# Designing a minibinder against RimM

The binder covers a surface of RimM made of loops and short strands, with exposed aromatic and aliphatic side chains bordered by polar and charged ones. An extended N-terminal loop of the binder runs across one part, and two helices lie over the other. The target is the ribosome maturation factor from Wenzhouxiangella, possibly a single domain of it.

Target sequence: MALPETAEQVVIGRVIGLWGVQGWVRIYSDTQPPDAIFSYQPWLIGPGQSPYKVLDWRRQGPRLVARLEGIDDPDRASALIDSEILVPRACLPEPDPGRFYWSDLIGARVVNLQDHVFGAVHGLIETGANDVMDIRDETGRSVLIPFVRDQVVKQVDLQSERIVVDWPLEWTEE

Starting binder, 63 residues: RAFPKSGSFLNLAEAREIFKALRGEKRRQFFRALRKYFKARGEIEEVETEEEFERFLEELERQ

In silico complex, binder last:
């Protein structure tokens, strides 16, 4: 089973700052455990999504720092600050139980506890808090349901492409 | 981001941040859902419009 033309890419972290004077960068990791981010390469960074090899890394207190090929001084490193770190989806292992890659949720059917089908996950709206599922039915009508595990999202079954939510239909109506 | 950002609980502060990220009809739709959600939880009562909800959230912030 192969996905054609899939250079699908997944954000796994972000460059958040500098460390030292040799061009090391500080990393915010979205992986679990956080240092697993260094096992997936190459890193695609910046507006051109240029590939970078991770030459070395270490934990510096509560922080993760990395040395990237070609980035050997603070000026070059500073150009990467605030950039997302991406890898091809194919590089990523299956997540631990109870964790889900966002790209894997796209297309899943969303059903509430009363067996109402809202539609399929079309995308995610990123917020400063809980992210929000943008769910669309066959007509393209949109329903927004916040991705709050346990309280709202009761079950995610990627095998059957199904998400069960505790969200009454009447909360989505006029 | 690789994983959806999710807490275990939707509170008023988090709802405010979601609300700030939305525009137009999506914002209106989500307001109606949030009002019912928080009303069912006993956290709001006399909020009928999006504008009233915004004022309510702003007043909480001015603490």
């Amino acid at each position: 089973m192969a996905l054609p033309e899939t250079a699908e890419q997944v954000v796994i972290g972000r460059v958040i700052g500098l460390w030292g004077v040799q061009g090391w960068v500080r990393i915010y990791s979205d992986t679990q455990p956080p240092d697993a981010i260094f096992s997936y390469q190459p890193w695609l960074i910046g507006p051109g999504q240029s590939p970078y090899k991770v030459l070395d890394w270490r934990r510096q207190g509560p922080r993760l720092v990395a040395r990237l090929e070609g980035i050997d001084d603070p000026d070059r490193a500073s150009a990467l600050i605030d950039s997302e770190i991406l890898v091809p989806r194919a590089c990523l292992p299956e997540p631990d139980p109870g964790r889900f890659y966002w790209s894997d949720l796209i297309g899943a059917r969303v059903v509430n506890l009363q067996d109402h089908v809202f539609g399929a996950v079309h995308g995610l709206i990123e917020t400063g808090a809980n992210d929000v599922m943008d769910i669309r039915d066959e007509t393209g009508r949109s329903v927004l349901i916040p991705f709050v595990r346990d309280q709202v999202v009761k079950q995610v079954d990627l095998q059957s492409e199904r998400i069960v939510v505790d969200w009454p239909l009447e909360w989505t109506e006029e | 981001r690789a994983f959806p950002k999710s807490g275990s609980f939707l509170n008023l502060a988090e709802a405010r941040e979601i609300f700030k990220a939305l525009r137009g009809e999506k914002r209106r739709q989500f307001f109606r859902a949030l009002r019912k959600y928080f009303k069912a939880r006993g956290e709001i009562e006399e909020v009928e419009t999006e504008e009233e909800f915004e004022r309510f959230l702003e007043e909480l912030e001015r603490q």

All structures and binding outcomes here are computational estimates, and none has been measured. Each variant is made from, and compared with, the working design, meaning the best so far. Replacements are always in the binder, and residues numbered above 63 always belong to the target.

## The second helix and its connecting loop

For binding to the target, Tyr37→Ala is predicted to be harmful. In the binder's second helix, Tyr37 hydrogen-bonds to the target's Gln151 and packs against Gln151 and Trp171. A methyl group offers neither the reach nor the hydroxyl, which may explain why the variant cannot be placed reliably on the target.

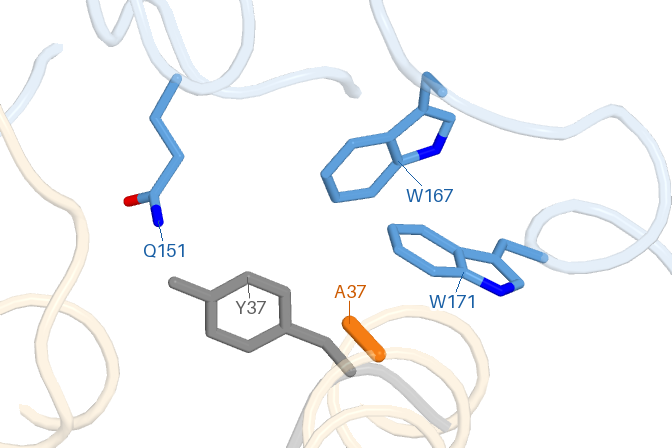
Tyr37→Ala beside Gln151, Trp167 and Trp171, with the old side chain gray, the new one orange and target residues blue. In every panel, a dashed line is a polar contact in that particular model; the text follows the consensus of the predictions, so the two can differ.

The computed effect of Leu22→His is negative for binding. Leu22, in the loop between the helices, rests on the target's Ile125 and Leu144. The variant has no dependable bound structure, but a polar imidazole is plausibly a poor partner for these aliphatic groups. The starting binder remains the working design.

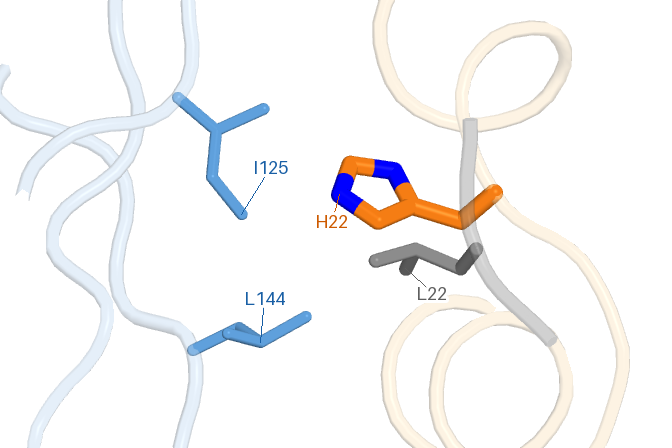
Leu22→His beside the target's Ile125 and Leu144.

## The N-terminal loop

Carrying Pro4→Val, the binder is improved in predicted binding. Proline packs against the target's Trp102, Leu105, Leu124 and Phe147. Valine keeps these partners and takes over packing on Phe100 from the binder's Phe3. It also forms a backbone hydrogen bond with Phe100, probably because it has the amide hydrogen that proline lacks. Val4 enters the working design.

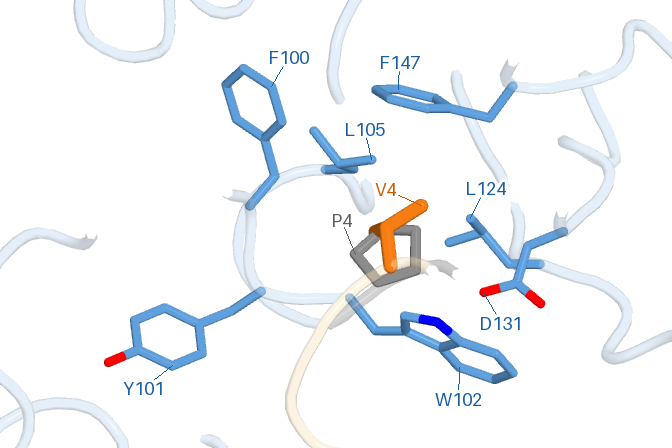
Pro4→Val among the target's Phe100, Trp102, Leu105, Leu124 and Phe147.

Adding Val4→Ile and Ser6→Asp together should make binding weaker. Isoleucine retains valine's contacts and reaches Tyr101, while the binder's Phe3 loses Arg99. Aspartate exchanges serine's hydrogen bonds to the backbone of Phe147 and Arg149 for a salt bridge with Arg149. This variant alone cannot show which replacement is responsible, and neither is kept.

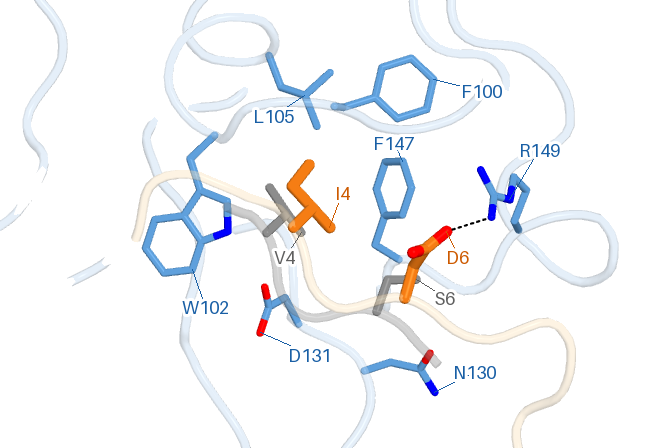
Val4→Ile and Ser6→Asp near the target's Phe100, Trp102, Phe147 and Arg149.

The Leu10→Ile variant is predicted to be a weaker binder than the working design. Leu10 packs on the target's Val148, and its backbone hydrogen-bonds to Gln151. With isoleucine, no trustworthy complex emerges. The two are equally large, so the difficulty may be shape: isoleucine branches closer to the backbone.

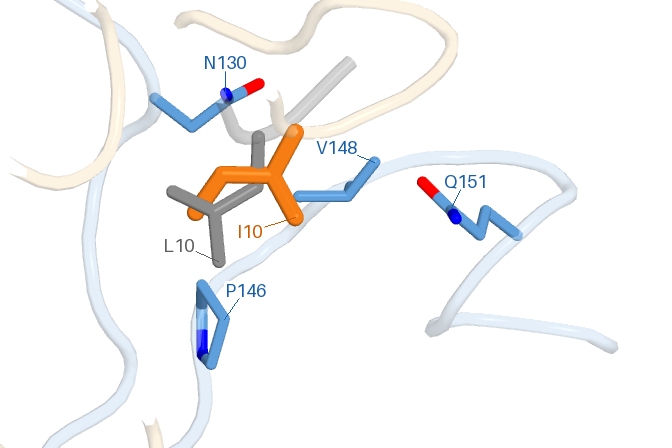
Leu10→Ile near the target's Asn130, Pro146, Val148 and Gln151.

The Ser8→Gln replacement is about neutral for predicted affinity and is not adopted. Serine only grazes the target's Val148, Arg149 and Gln151. The longer glutamine also brushes Asp150 but forms no firm interaction.

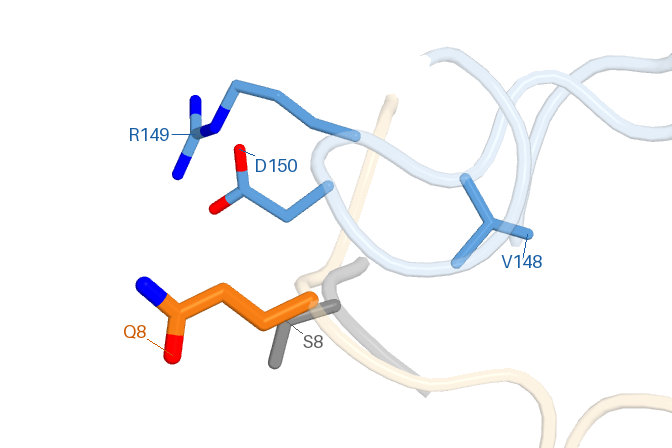
Ser8→Gln near the target's Val148, Arg149 and Asp150.

## Across the loop and the second helix

The pair Lys5→Pro and Tyr37→Asn is predicted to be very harmful to binding. Lys5 hydrogen-bonds to the backbone of the target's Gly128, packs on Ala129 and bonds through its own backbone to Asp131. Proline cannot donate a backbone hydrogen bond, and asparagine lacks the ring that Tyr37 lays against Trp167 and Trp171. Either could contribute, and the bound structure is too uncertain to say more.

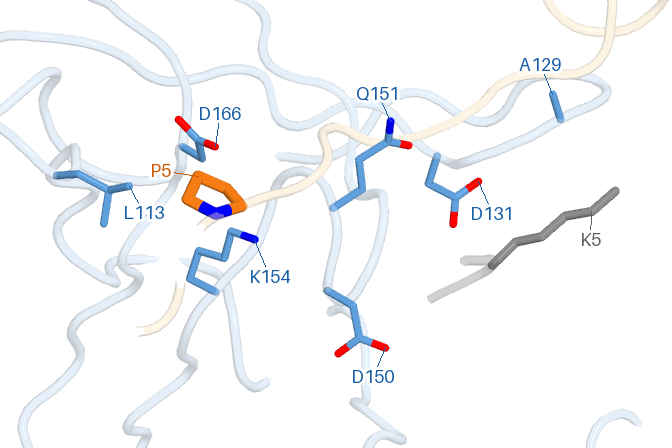
Lys5→Pro, with the variant laid onto the earlier design's pose and target residues including Ala129 and Asp131 drawn.

For Lys5→Asn with Ala33→Gly, the computed outcome is positive for binding. Asparagine preserves the backbone bonds to Asp131, and its side chain bonds to the backbone of Thr127 instead of Gly128. Glycine gives up alanine's packing on Trp167 and Trp171 but forms a backbone hydrogen bond with Trp171. The binder's Ala40 now also meets Trp171, suggesting that the helix settles closer. Elsewhere, its Leu10 gains Pro146, Phe9 loses packing on Gln151, and Ser6 rearranges its hydrogen bonds. The credit cannot be divided, and both replacements join the working design.

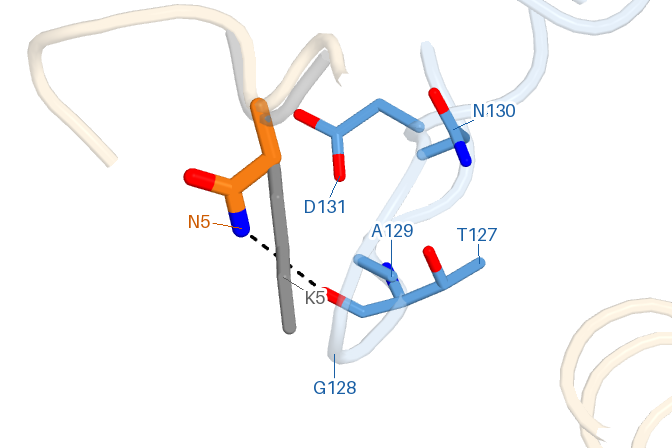
Lys5→Asn beside the target loop from Thr127 to Asp131.

Carrying Ser8→Asp, the binder is essentially unchanged in predicted binding. Aspartate turns a glancing contact with the target's Arg149 into a salt bridge, and the binder's Ser6 regains its bonds to the target backbone. At this peripheral position, water may compete well enough to cancel the benefit of pairing charges. Ser8 stays.

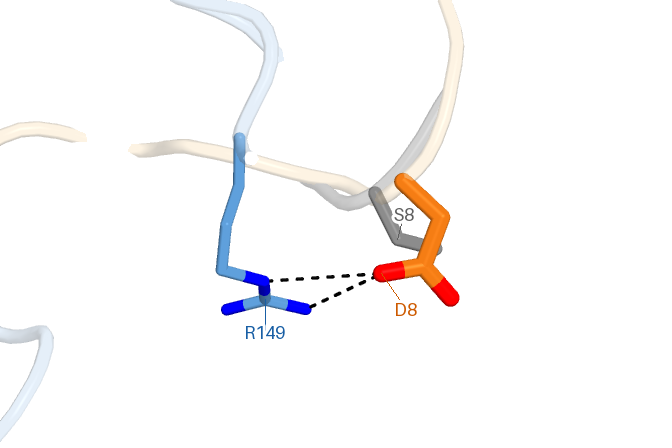
Ser8→Asp beside the target's Arg149.

Adding Glu25→Leu should make binding weaker. Neither side chain at this position in the second helix touches the target consistently. The binder's Gln29 loses a hydrogen bond to the backbone of Leu144, but direct contacts do not explain the result.

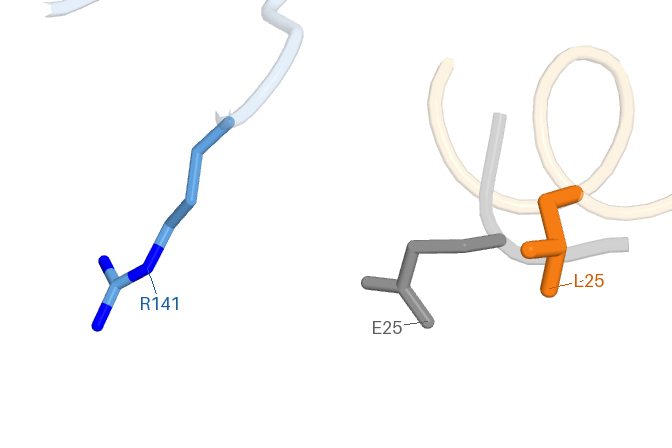
Glu25→Leu with the target's Arg141.

The Ser6→Asp variant, now with no accompanying replacement, is expected to bind more weakly than the working design. Aspartate keeps the packing on Phe147 and adds packing and a salt bridge with Arg149. Other contacts shift, including the loss of the hydrogen bond between the binder's Glu14 and the target's Asn130. Placing a charge against Phe147 may cost more in lost hydration than the salt bridge repays.

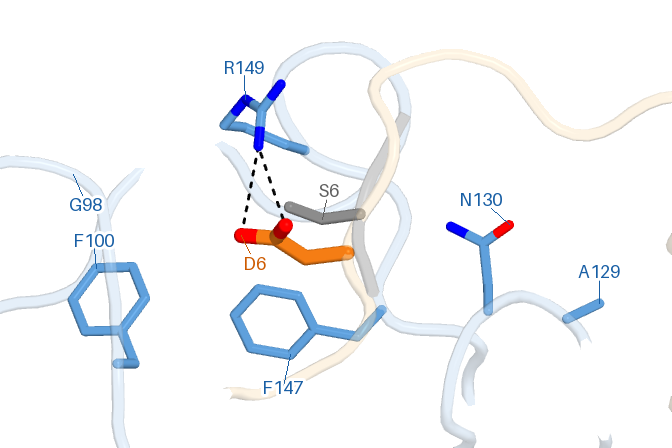
Ser6→Asp near the target's Phe100, Asn130, Phe147 and Arg149.

Together, Leu10→Ala and Tyr37→Val greatly reduce predicted affinity, and no reliable complex is obtained. Both shorten side chains that reach the target: Leu10 to Pro146, and Tyr37 to Gln151, Trp167 and Trp171. Lost packing is a likely cause, although the share of each is unknown.

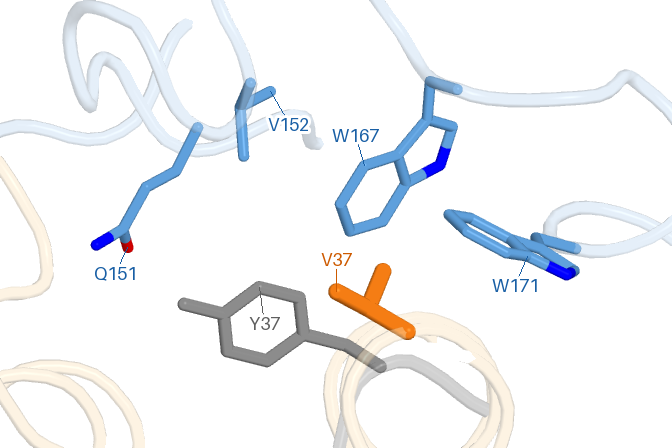
Tyr37→Val near the target's Gln151, Val152, Trp167 and Trp171.

For predicted binding, Phe9→Thr with Arg41→Leu is inconsequential. Phe9 bonds to the target's Asn130 through its backbone, whereas threonine only skims Asn130, Val148 and Gln151. Arg41 has a faint contact with Gln151 that leucine does not sustain. Neither original side chain appears to contribute much here, and the working design stands.

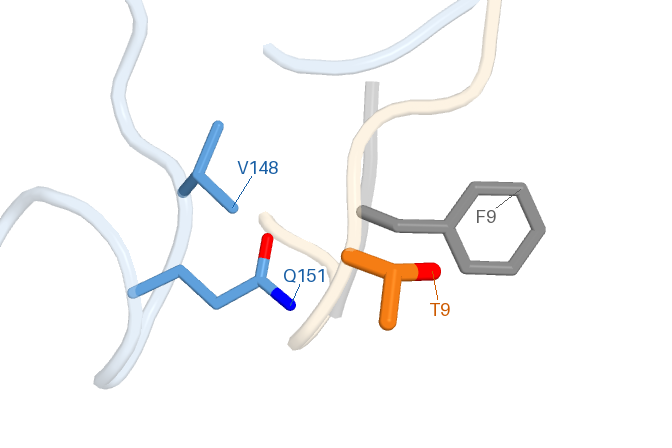
Phe9→Thr near the target's Val148 and Gln151.

The computed effect of Arg1→His with Gly33→Ala is negative for binding. Histidine still packs on Trp102 and Glu126, but arginine's salt bridge to Glu126 becomes a hydrogen bond. Alanine restores packing on Trp167 and Trp171 while losing the backbone bond to Trp171. Because two positions change, this does not establish that glycine alone produced the earlier gain.

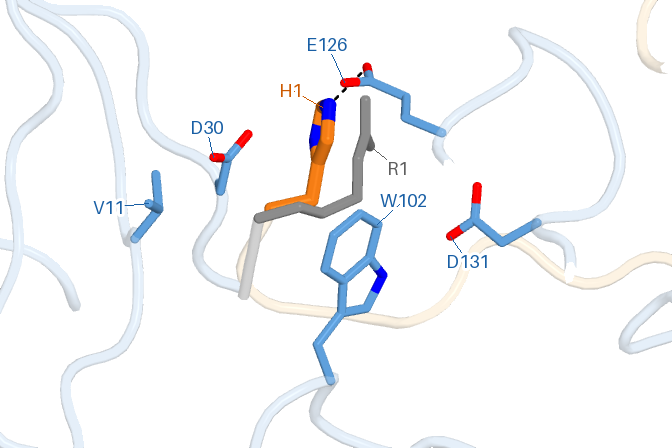
Arg1→His near the target's Trp102, Glu126 and Asp131.

Carrying Tyr37→Ile, the binder is severely impaired in predicted binding and has no well-defined placement. Isoleucine is hydrophobic, but it can neither present a flat ring to Trp167 and Trp171 nor hydrogen-bond to Gln151 through its side chain. Considered alongside alanine, it suggests that nonpolar character alone is insufficient here.

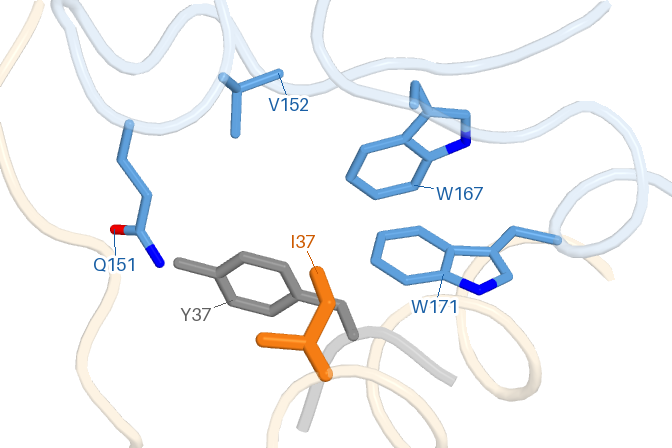
Tyr37→Ile near the target's Gln151, Val152, Trp167 and Trp171.

## Along the N-terminal loop

Adding Ala2→Leu should make binding tighter. Alanine touches the target's Asp30 and shares a backbone hydrogen bond with Trp102. Leucine keeps both and extends to the target's Thr31 and Tyr101, probably covering surface that a methyl group leaves exposed. Leu2 is carried forward.

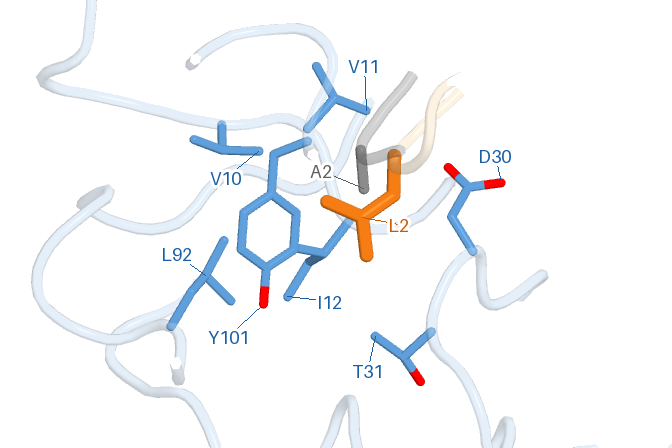
Ala2→Leu near the target's Ile12, Asp30, Thr31 and Tyr101.

The variant with Gly7→Lys and Leu34→Ile is predicted to be a stronger binder than the working design. Lysine retains glycine's backbone bonds to Asn130 and Arg149 and adds a side-chain hydrogen bond to Asn130, while the binder's Glu14 loses its own bond to that residue. In the second helix, leucine lightly touches Trp167, and isoleucine also brushes Pro146. The lysine contact is the more visible change, but neither replacement is tested alone. Both are kept.

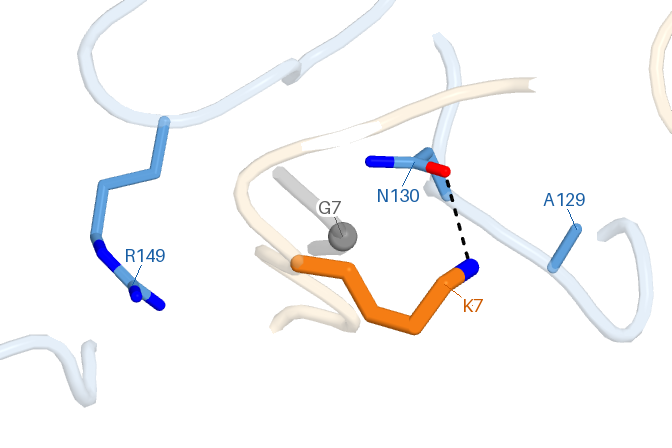
Gly7→Lys near the target's Ala129, Asn130 and Arg149.

## The complete interface

The best design overall combines Ala2→Leu, Pro4→Val, Lys5→Asn, Gly7→Lys, Ala33→Gly and Leu34→Ile. Its interface is modelled with confidence, and its predicted binding is far better than that of the starting binder.

Final binder: RLFVNSKSFLNLAEAREIFKALRGEKRRQFFRGIRKYFKARGEIEEVETEEEFERFLEELERQ

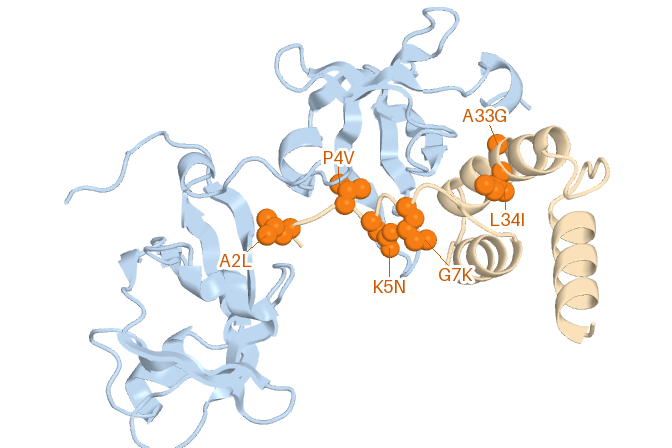
The final complex, with the target pale blue, the binder pale orange and side chains that differ from the start as orange spheres.

The predictions favor an N-terminal loop that combines backbone hydrogen bonds with fitted hydrophobic side chains. Binder position 2 benefits from leucine against the target's Thr31 and Tyr101. Position 4 suits valine, which packs among Phe100, Trp102, Leu105, Leu124 and Phe147 while bonding through its backbone. Position 6 prefers small, neutral serine to aspartate. Asn5 and Lys7 supply hydrogen bonds around the target's Ala129 to Asp131, although each is supported only as part of a pair.

Beyond that stretch, the predictions favor leucine at binder positions 10 and 22, and tyrosine at 37, with its ring against Trp167 and Trp171 and its hydroxyl toward Gln151. Gly33 accompanies a close approach to Trp171. Positions 8, 9 and 41 tolerate the replacements tried. The changes to avoid are a small or aliphatic residue at 37, isoleucine at 10, histidine at 22 and leucine at 25. An added salt bridge to the target's Arg149 brings no predicted gain from either position 6 or position 8.